# Nanobody variants against peptidase inhibitor I78

Target, peptidase inhibitor I78: MRRATVMAGVLLGLGGCSTAPPSAPPPPPPPAVAPPPPTDPGPQPSADSCGAKEVQNLVGRPRSEIPVPVRPELQRVACTTCAVTMDFNPNRLNFFFDAQTGLIKEVRCG

Starting nanobody, numbered sequentially along the chain: EVQLVESGGGLVQAGGSLRLFCAASGFTLSDYVAAWLRQAPGKRREWVAMITLADSTNYADSVKDRFTISRDNAKNTVSLQMNSLKPEDTAIYFCAASSGLVVIEEGDLDHWGQGTQVTVSS

Folding the sequences together gives this model.
């Protein structure tokens, strides 16, 4: 009976390990408000799908001169200080008038 | 500097109430259209309420009769009273304002807060 000698293994030391990070990731504040996509730098030629350019001459005129719409669902008339829904429709023609003067202040699609 | 800062968010049980506040600094909020919007996890941001310079208000159908937007010009704030809260009201709530005459889309809002978390537990 002959026995092979057991070779003692060399234990290498621990690698210098990086520190454990703090266990709590700081809860981010919600990322700063995702701003709406880039607002409106674009021209609005395709946005004139409601015909707003053809009636811009009505700005400054009495609201009584607002045309009767062929499609009432595609026209909105409101005062500039009237809260309207934020339900953008590129085919809807909006007339905004000053409630005190009755004059049209702004015409745009939306 | 011009800022909007939301506060009053938190955890509340269904059927409960919260009041959110939006404080403006660097400008007079009463000269602006103010709005509240919200974004639930995995959903698009949606409008909640709007108040104009003439204190005309409008609401999303989902919150009508439960939420009330109001303005306090002396404190330069807008608030959102939220009653009868539901789990589906869980979202980050943003205050926003427009220097423009009218607001019909998010692109009209040019000042935004960072948002405040509202969590409604069942």

All structures and binding outcomes here were computed by a prediction model rather than measured.

## 1. D108Y

D108Y was inferior to the starting design by the score. Asp108, in the binder's CDR3, had formed a salt bridge with target Arg108. With tyrosine there, the model could not place the nanobody reliably, plausibly because a neutral ring could not replace the charge pairing.

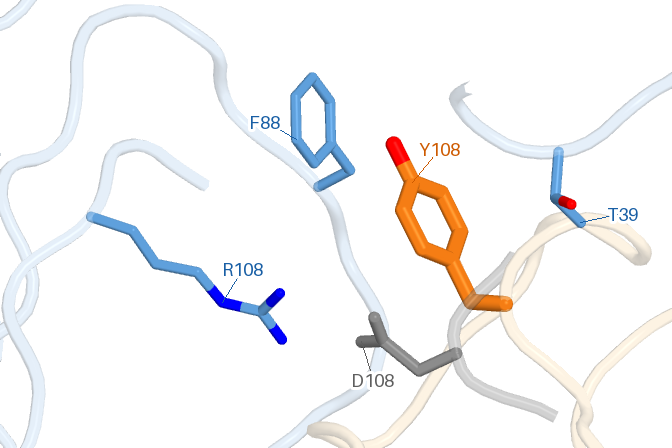
D108Y laid onto the earlier pose near target Thr39, Phe88 and Arg108, with the old side chain gray, the new one orange and target residues blue. Throughout, dashed lines are the polar contacts of just the one model drawn; a bond that most other predictions lack is treated as absent in the text.

## 2. V102Y

By the score, V102Y was inferior to the start. Val102 of CDR3 had rested against target Thr80 and Phe96, whereas the mutant had no dependable binding mode. Tyrosine may have been too bulky for a spot that accommodated the compact valine.

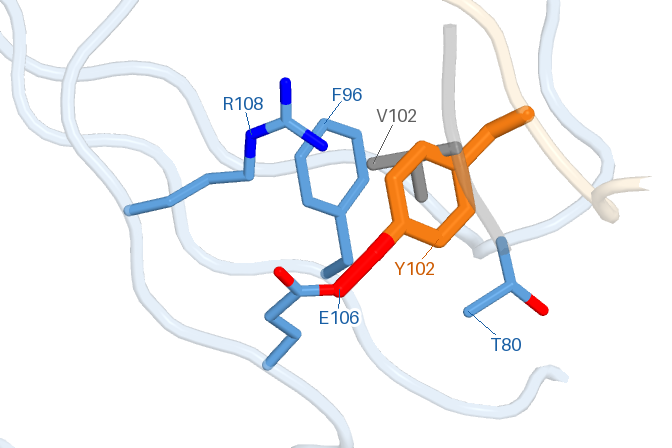
V102Y with target Thr80, Phe96, Glu106 and Arg108.

## 3. A54D

The A54D mutant scored as inferior, so the starting design stayed. Ala54 in CDR2 had lain against target Thr81, and aspartate left the complex uncertain. A carboxylate in that close contact would probably have shed water without gaining a compensating charge partner.

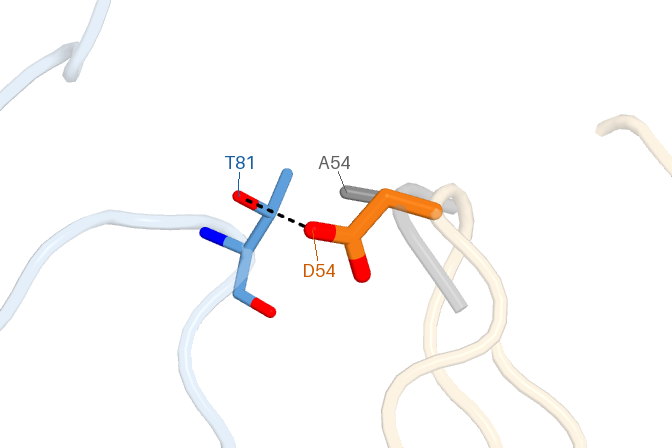
A54D beside target Thr81.

## 4. L101E

L101E was superior by the score and became the best design so far. Leu101 in CDR3 had touched target Thr80. Glutamate kept that contact and added a salt bridge to target Lys105, the likeliest source of the gain. The nanobody also shifted: its Ser56 met target Ala83, and its Asn58 hydrogen-bonded to the backbone of target Val84.

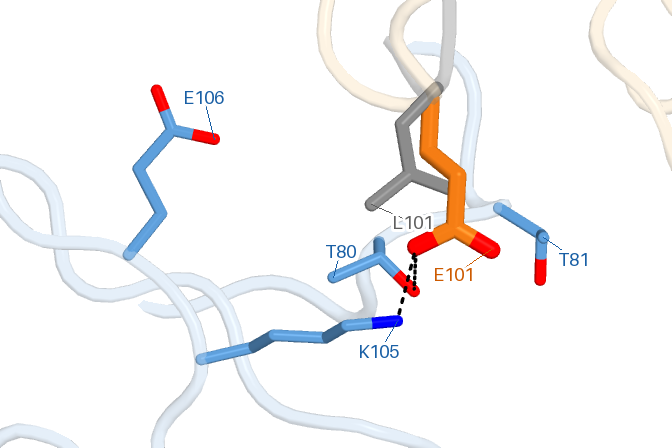
L101E with target Thr80, Thr81, Lys105 and Glu106.

## 5. V102Q

V102Q scored about level with the best design so far and was not kept. Binder Val102 had contacted target Thr80 and Phe96, with its backbone hydrogen-bonded to target Arg108. Glutamine retained the latter two interactions, traded Thr80 for target Val84, and hydrogen-bonded to the backbones of target Cys79 and Cys82. Those bonds may only have repaid the cost of burying an amide.

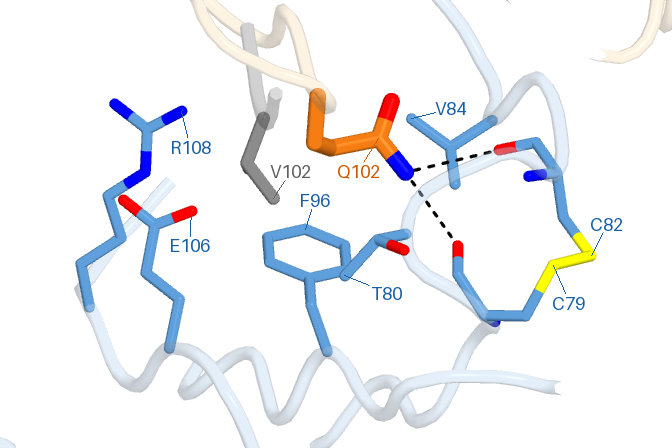
V102Q among target Cys79, Thr80, Cys82, Val84, Phe96 and Arg108.

## 6. I104V

The score rated I104V inferior to the best design so far. Ile104 in CDR3 had spanned target Phe96, Arg108 and Gly110, but the shorter valine missed Gly110. The pose moved, and binder Val102 lost its backbone bond to target Arg108, although binder Asn58 gained one to target Ala83. Isoleucine's extra carbon seemed to help seat the loop.

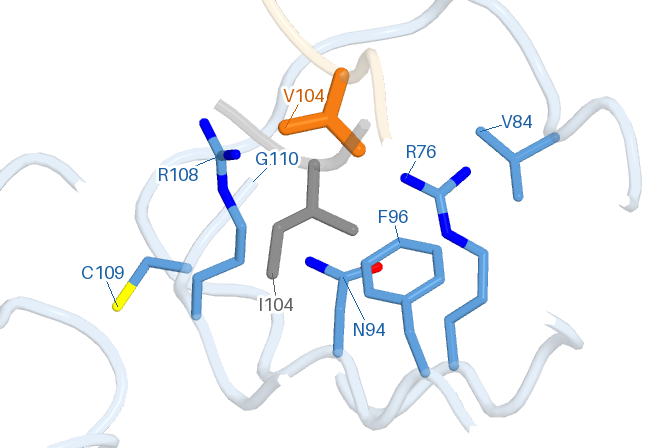
I104V among target residues including Phe96, Arg108 and Gly110.

## 7. L53F

L53F proved inferior by the score. Leu53 in CDR2 had only grazed target Thr81, and phenylalanine made fuller contact. Binder Trp47 and Val103 gained contacts with target Thr85 and Met86, respectively, while binder Asn58 moved its hydrogen bond from the backbone of target Val84 to that of Ala83. These changes did not explain the decline.

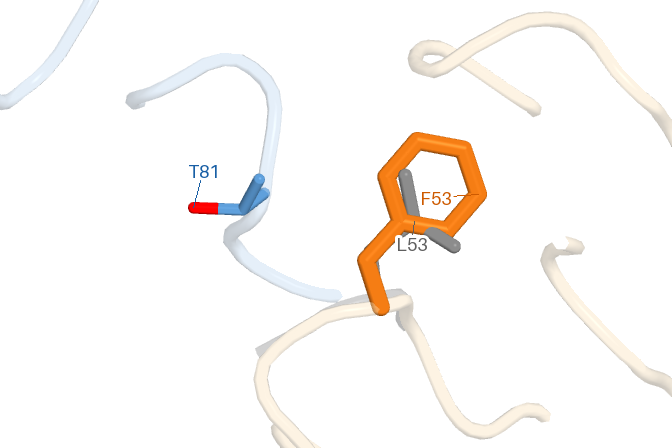
L53F beside target Thr81, with the old binder laid onto the new pose.

## 8. T52Y

The T52Y swap scored as inferior to the best design so far. Thr52 in CDR2 had hydrogen-bonded to the backbone of target Thr81 and sat against Thr81 and Ala83. Tyrosine kept only the Ala83 contact. Binder Ser56 picked up a bond to Thr81, but binder Met50, Ala54 and Ser56 each lost a contact along this stretch, suggesting that the ring crowded CDR2 away.

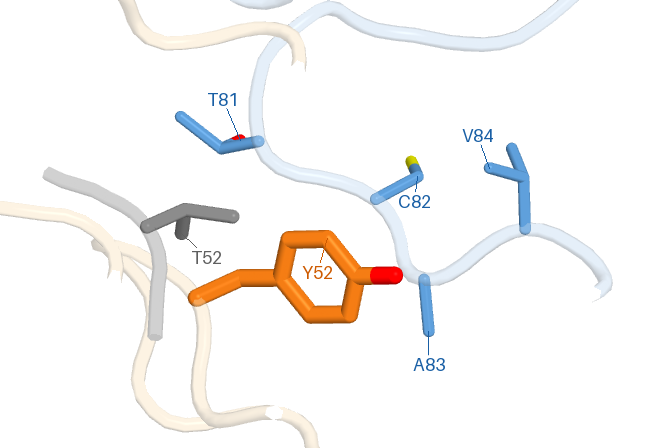
T52Y with target Thr81, Cys82, Ala83 and Val84.

## 9. N58K

N58K left the score essentially unchanged and was not carried forward. Asn58 in CDR2 had touched target Ala83 and Val84 and hydrogen-bonded to the Val84 backbone. Lysine gave up the bond, kept both contacts and reached target Thr85. Binder Trp47 also met Thr85, and binder Val103 met target Met86, so broader contact may have offset the lost bond.

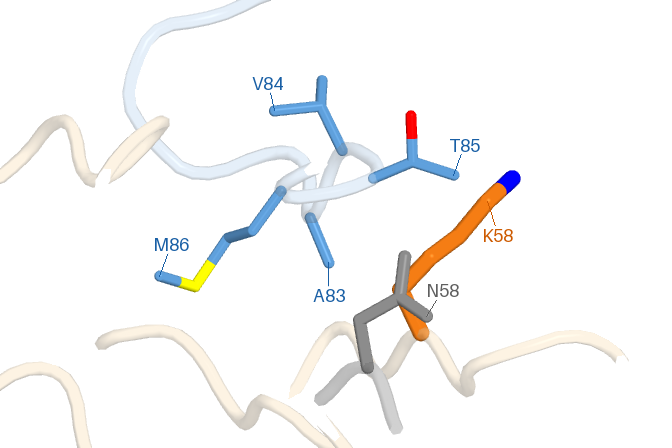
N58K with target Ala83, Val84, Thr85 and Met86.

## 10. Y59S

Y59S was comparable by the score, and tyrosine was retained. Both side chains at this CDR2 position merely brushed target Met86, which suggested that the ring contributed little to the interface. Elsewhere, binder Trp112 gained a contact with target Pro37, and binder Ser56 lost one with target Ala83.

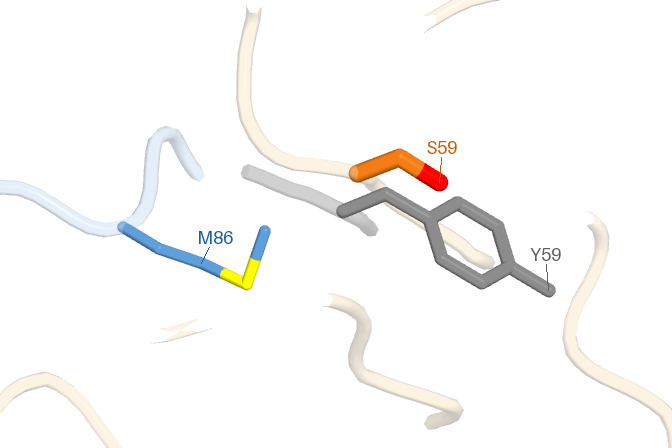
Y59S near target Met86.

## 11. I104R

I104R was far inferior by the score. Binder Ile104 had fitted against target Phe96, Arg108 and Gly110, but with arginine the model found no convincing arrangement. A long, positive side chain probably suited neither the nonpolar ring of Phe96 nor the like charge of Arg108.

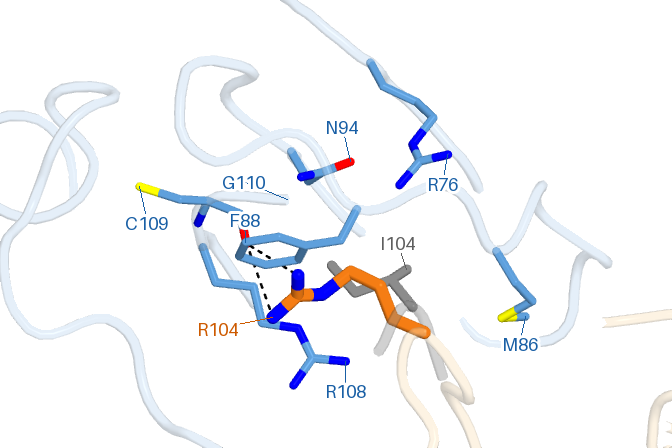
I104R among target residues including Arg76, Met86, Phe88, Arg108 and Gly110.

## 12. G100R

G100R scored as superior and joined L101E in the best design so far. Gly100 in CDR3 had made no consistent target contact. Arginine formed a salt bridge with target Glu106, though it also came near the positive charge of target Arg108. Attraction to Glu106 may have helped, as may a stiffer loop once glycine was replaced.

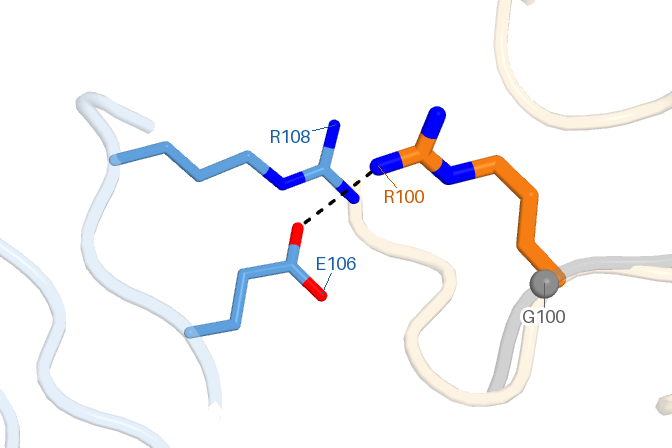
G100R with target Glu106 and Arg108.

## 13. V102F

By the score, V102F was inferior by a wide margin. Binder Val102 had nestled against target Thr80 and Phe96 while its backbone bonded to target Arg108, and the mutant could not be positioned with any certainty. Since phenylalanine and tyrosine both fared poorly while flexible glutamine was tolerated, rigid aromatic bulk was the likely problem.

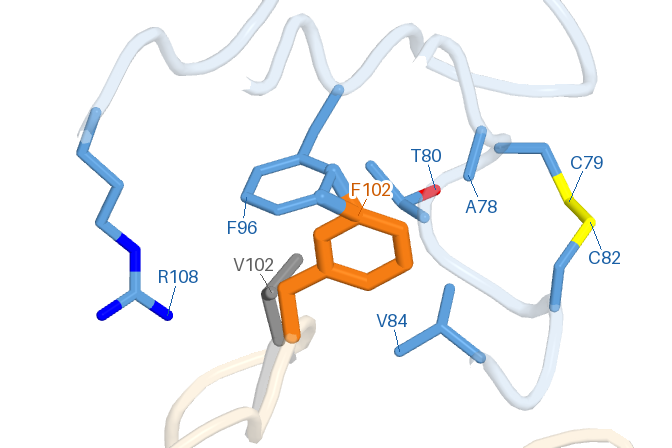
V102F among target residues including Thr80, Val84, Phe96 and Arg108.

## 14. N58Y

The N58Y mutant was superior by the score, and the swap was carried forward with G100R and L101E. Binder Asn58 had contacted target Ala83 and Val84, with a hydrogen bond to the Val84 backbone. Tyrosine lay against target Thr85 and Met86 instead, and binder Met50 lost touch with Ala83. Aromatic rings pair well with methionine, which might explain why tyrosine helped where lysine had not.

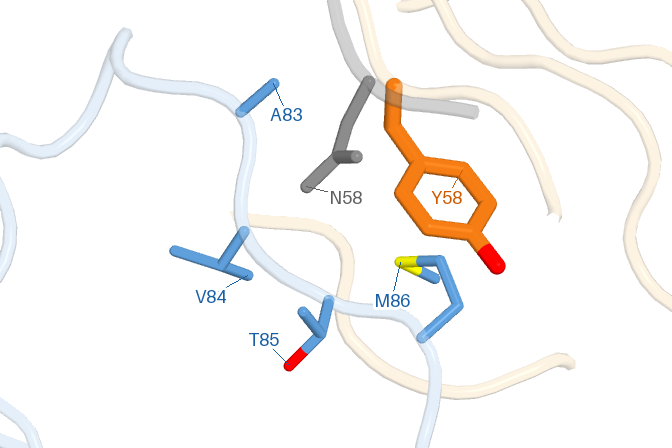
N58Y alongside target Ala83, Val84, Thr85 and Met86.

## 15. L109A

L109A came out far inferior by the score. Leu109 in CDR3 had no persistent contact with the target, yet alanine left the nanobody's placement unresolved. The contacts offered no explanation, though leucine may have supported the loop's shape from within the binder.

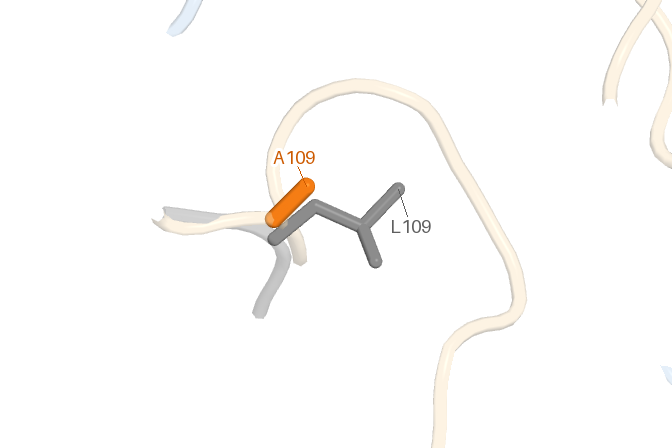
L109A laid onto the earlier pose, with no target residue close enough to draw.

## 16. R100K

R100K roughly tied with the best design so far by the score, and arginine stayed. Binder Lys100 remained near target Arg108 but lacked arginine's salt bridge to target Glu106. That bridge therefore seemed dispensable, and the earlier gain may have come from positive charge generally or from replacing glycine.

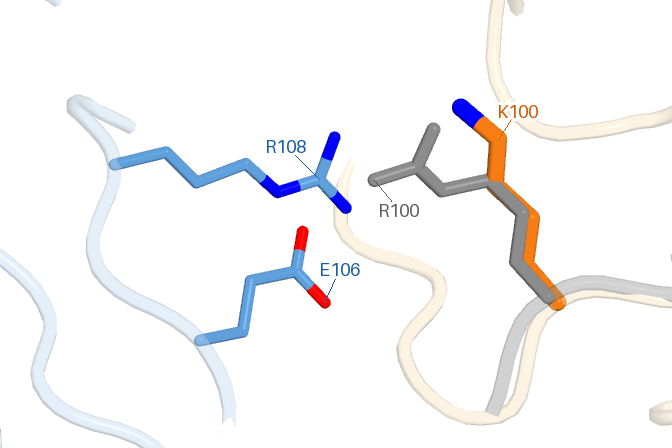
R100K with target Glu106 and Arg108.

## 17. T52Y

Repeated with G100R and N58Y present, T52Y was far inferior by the score. Tyrosine again kept target Ala83 but lost threonine's contact and backbone hydrogen bond with target Thr81. Binder Ser56 moved its hydrogen bond from Ala83 to Thr81 and left target Cys82, while binder Tyr58 lost target Thr85. The large ring again appeared to unsettle its CDR2 neighbours.

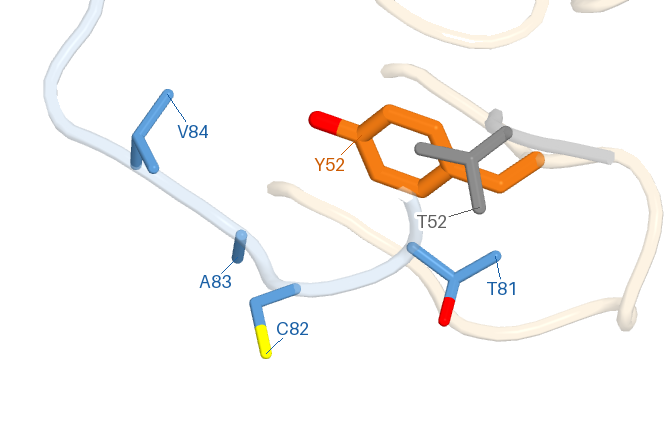
T52Y beside target Thr81, Cys82, Ala83 and Val84.

## The best design

The best design overall was N58Y+G100R+L101E. It was far superior to the start by the score, and its interface was predicted with confidence.

Final nanobody: EVQLVESGGGLVQAGGSLRLFCAASGFTLSDYVAAWLRQAPGKRREWVAMITLADSTYYADSVKDRFTISRDNAKNTVSLQMNSLKPEDTAIYFCAASSREVVIEEGDLDHWGQGTQVTVSS

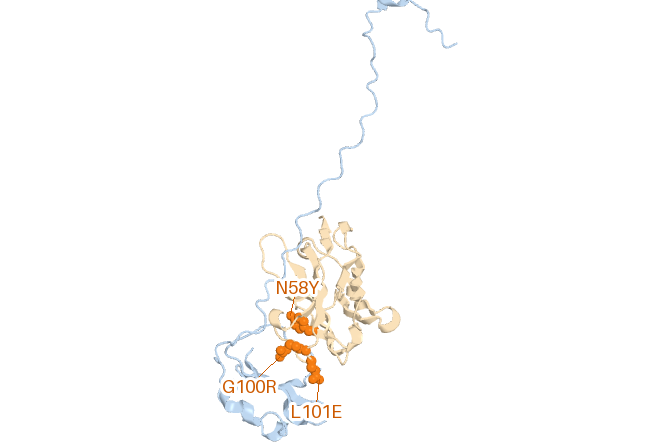
The final complex, with the target pale blue, the binder pale orange and the side chains of N58Y+G100R+L101E as orange spheres.

## What the target wanted from a binder

In CDR2, the predictions favored a close fit along target Thr81 to Met86. Small side chains lined the first part: binder Thr52 and Ser56 hydrogen-bonded to the target backbone, and binder Ala54 touched Thr81. An aromatic residue at binder position 58 covered target Thr85 and Met86, with binder Trp47 and Met50 also meeting that methionine.

In CDR3, they favored aliphatic contacts flanked by complementary charges. Binder Val102 sat against target Thr80 and Phe96, and binder Ile104 against target Arg108 and Gly110. Binder Glu101 paired with target Lys105, while binder Glu105 and Asp108 both paired with target Arg108. Arginine and lysine served about equally at binder position 100, and glutamine was tolerated at 102.

Within the binder, the predictions disfavored aromatic rings at 52, 53 and 102, aspartate at 54, a shorter or positive side chain at 104, and tyrosine in place of the acid at 108. They also favored keeping Leu109, despite its lack of steady contact with the target.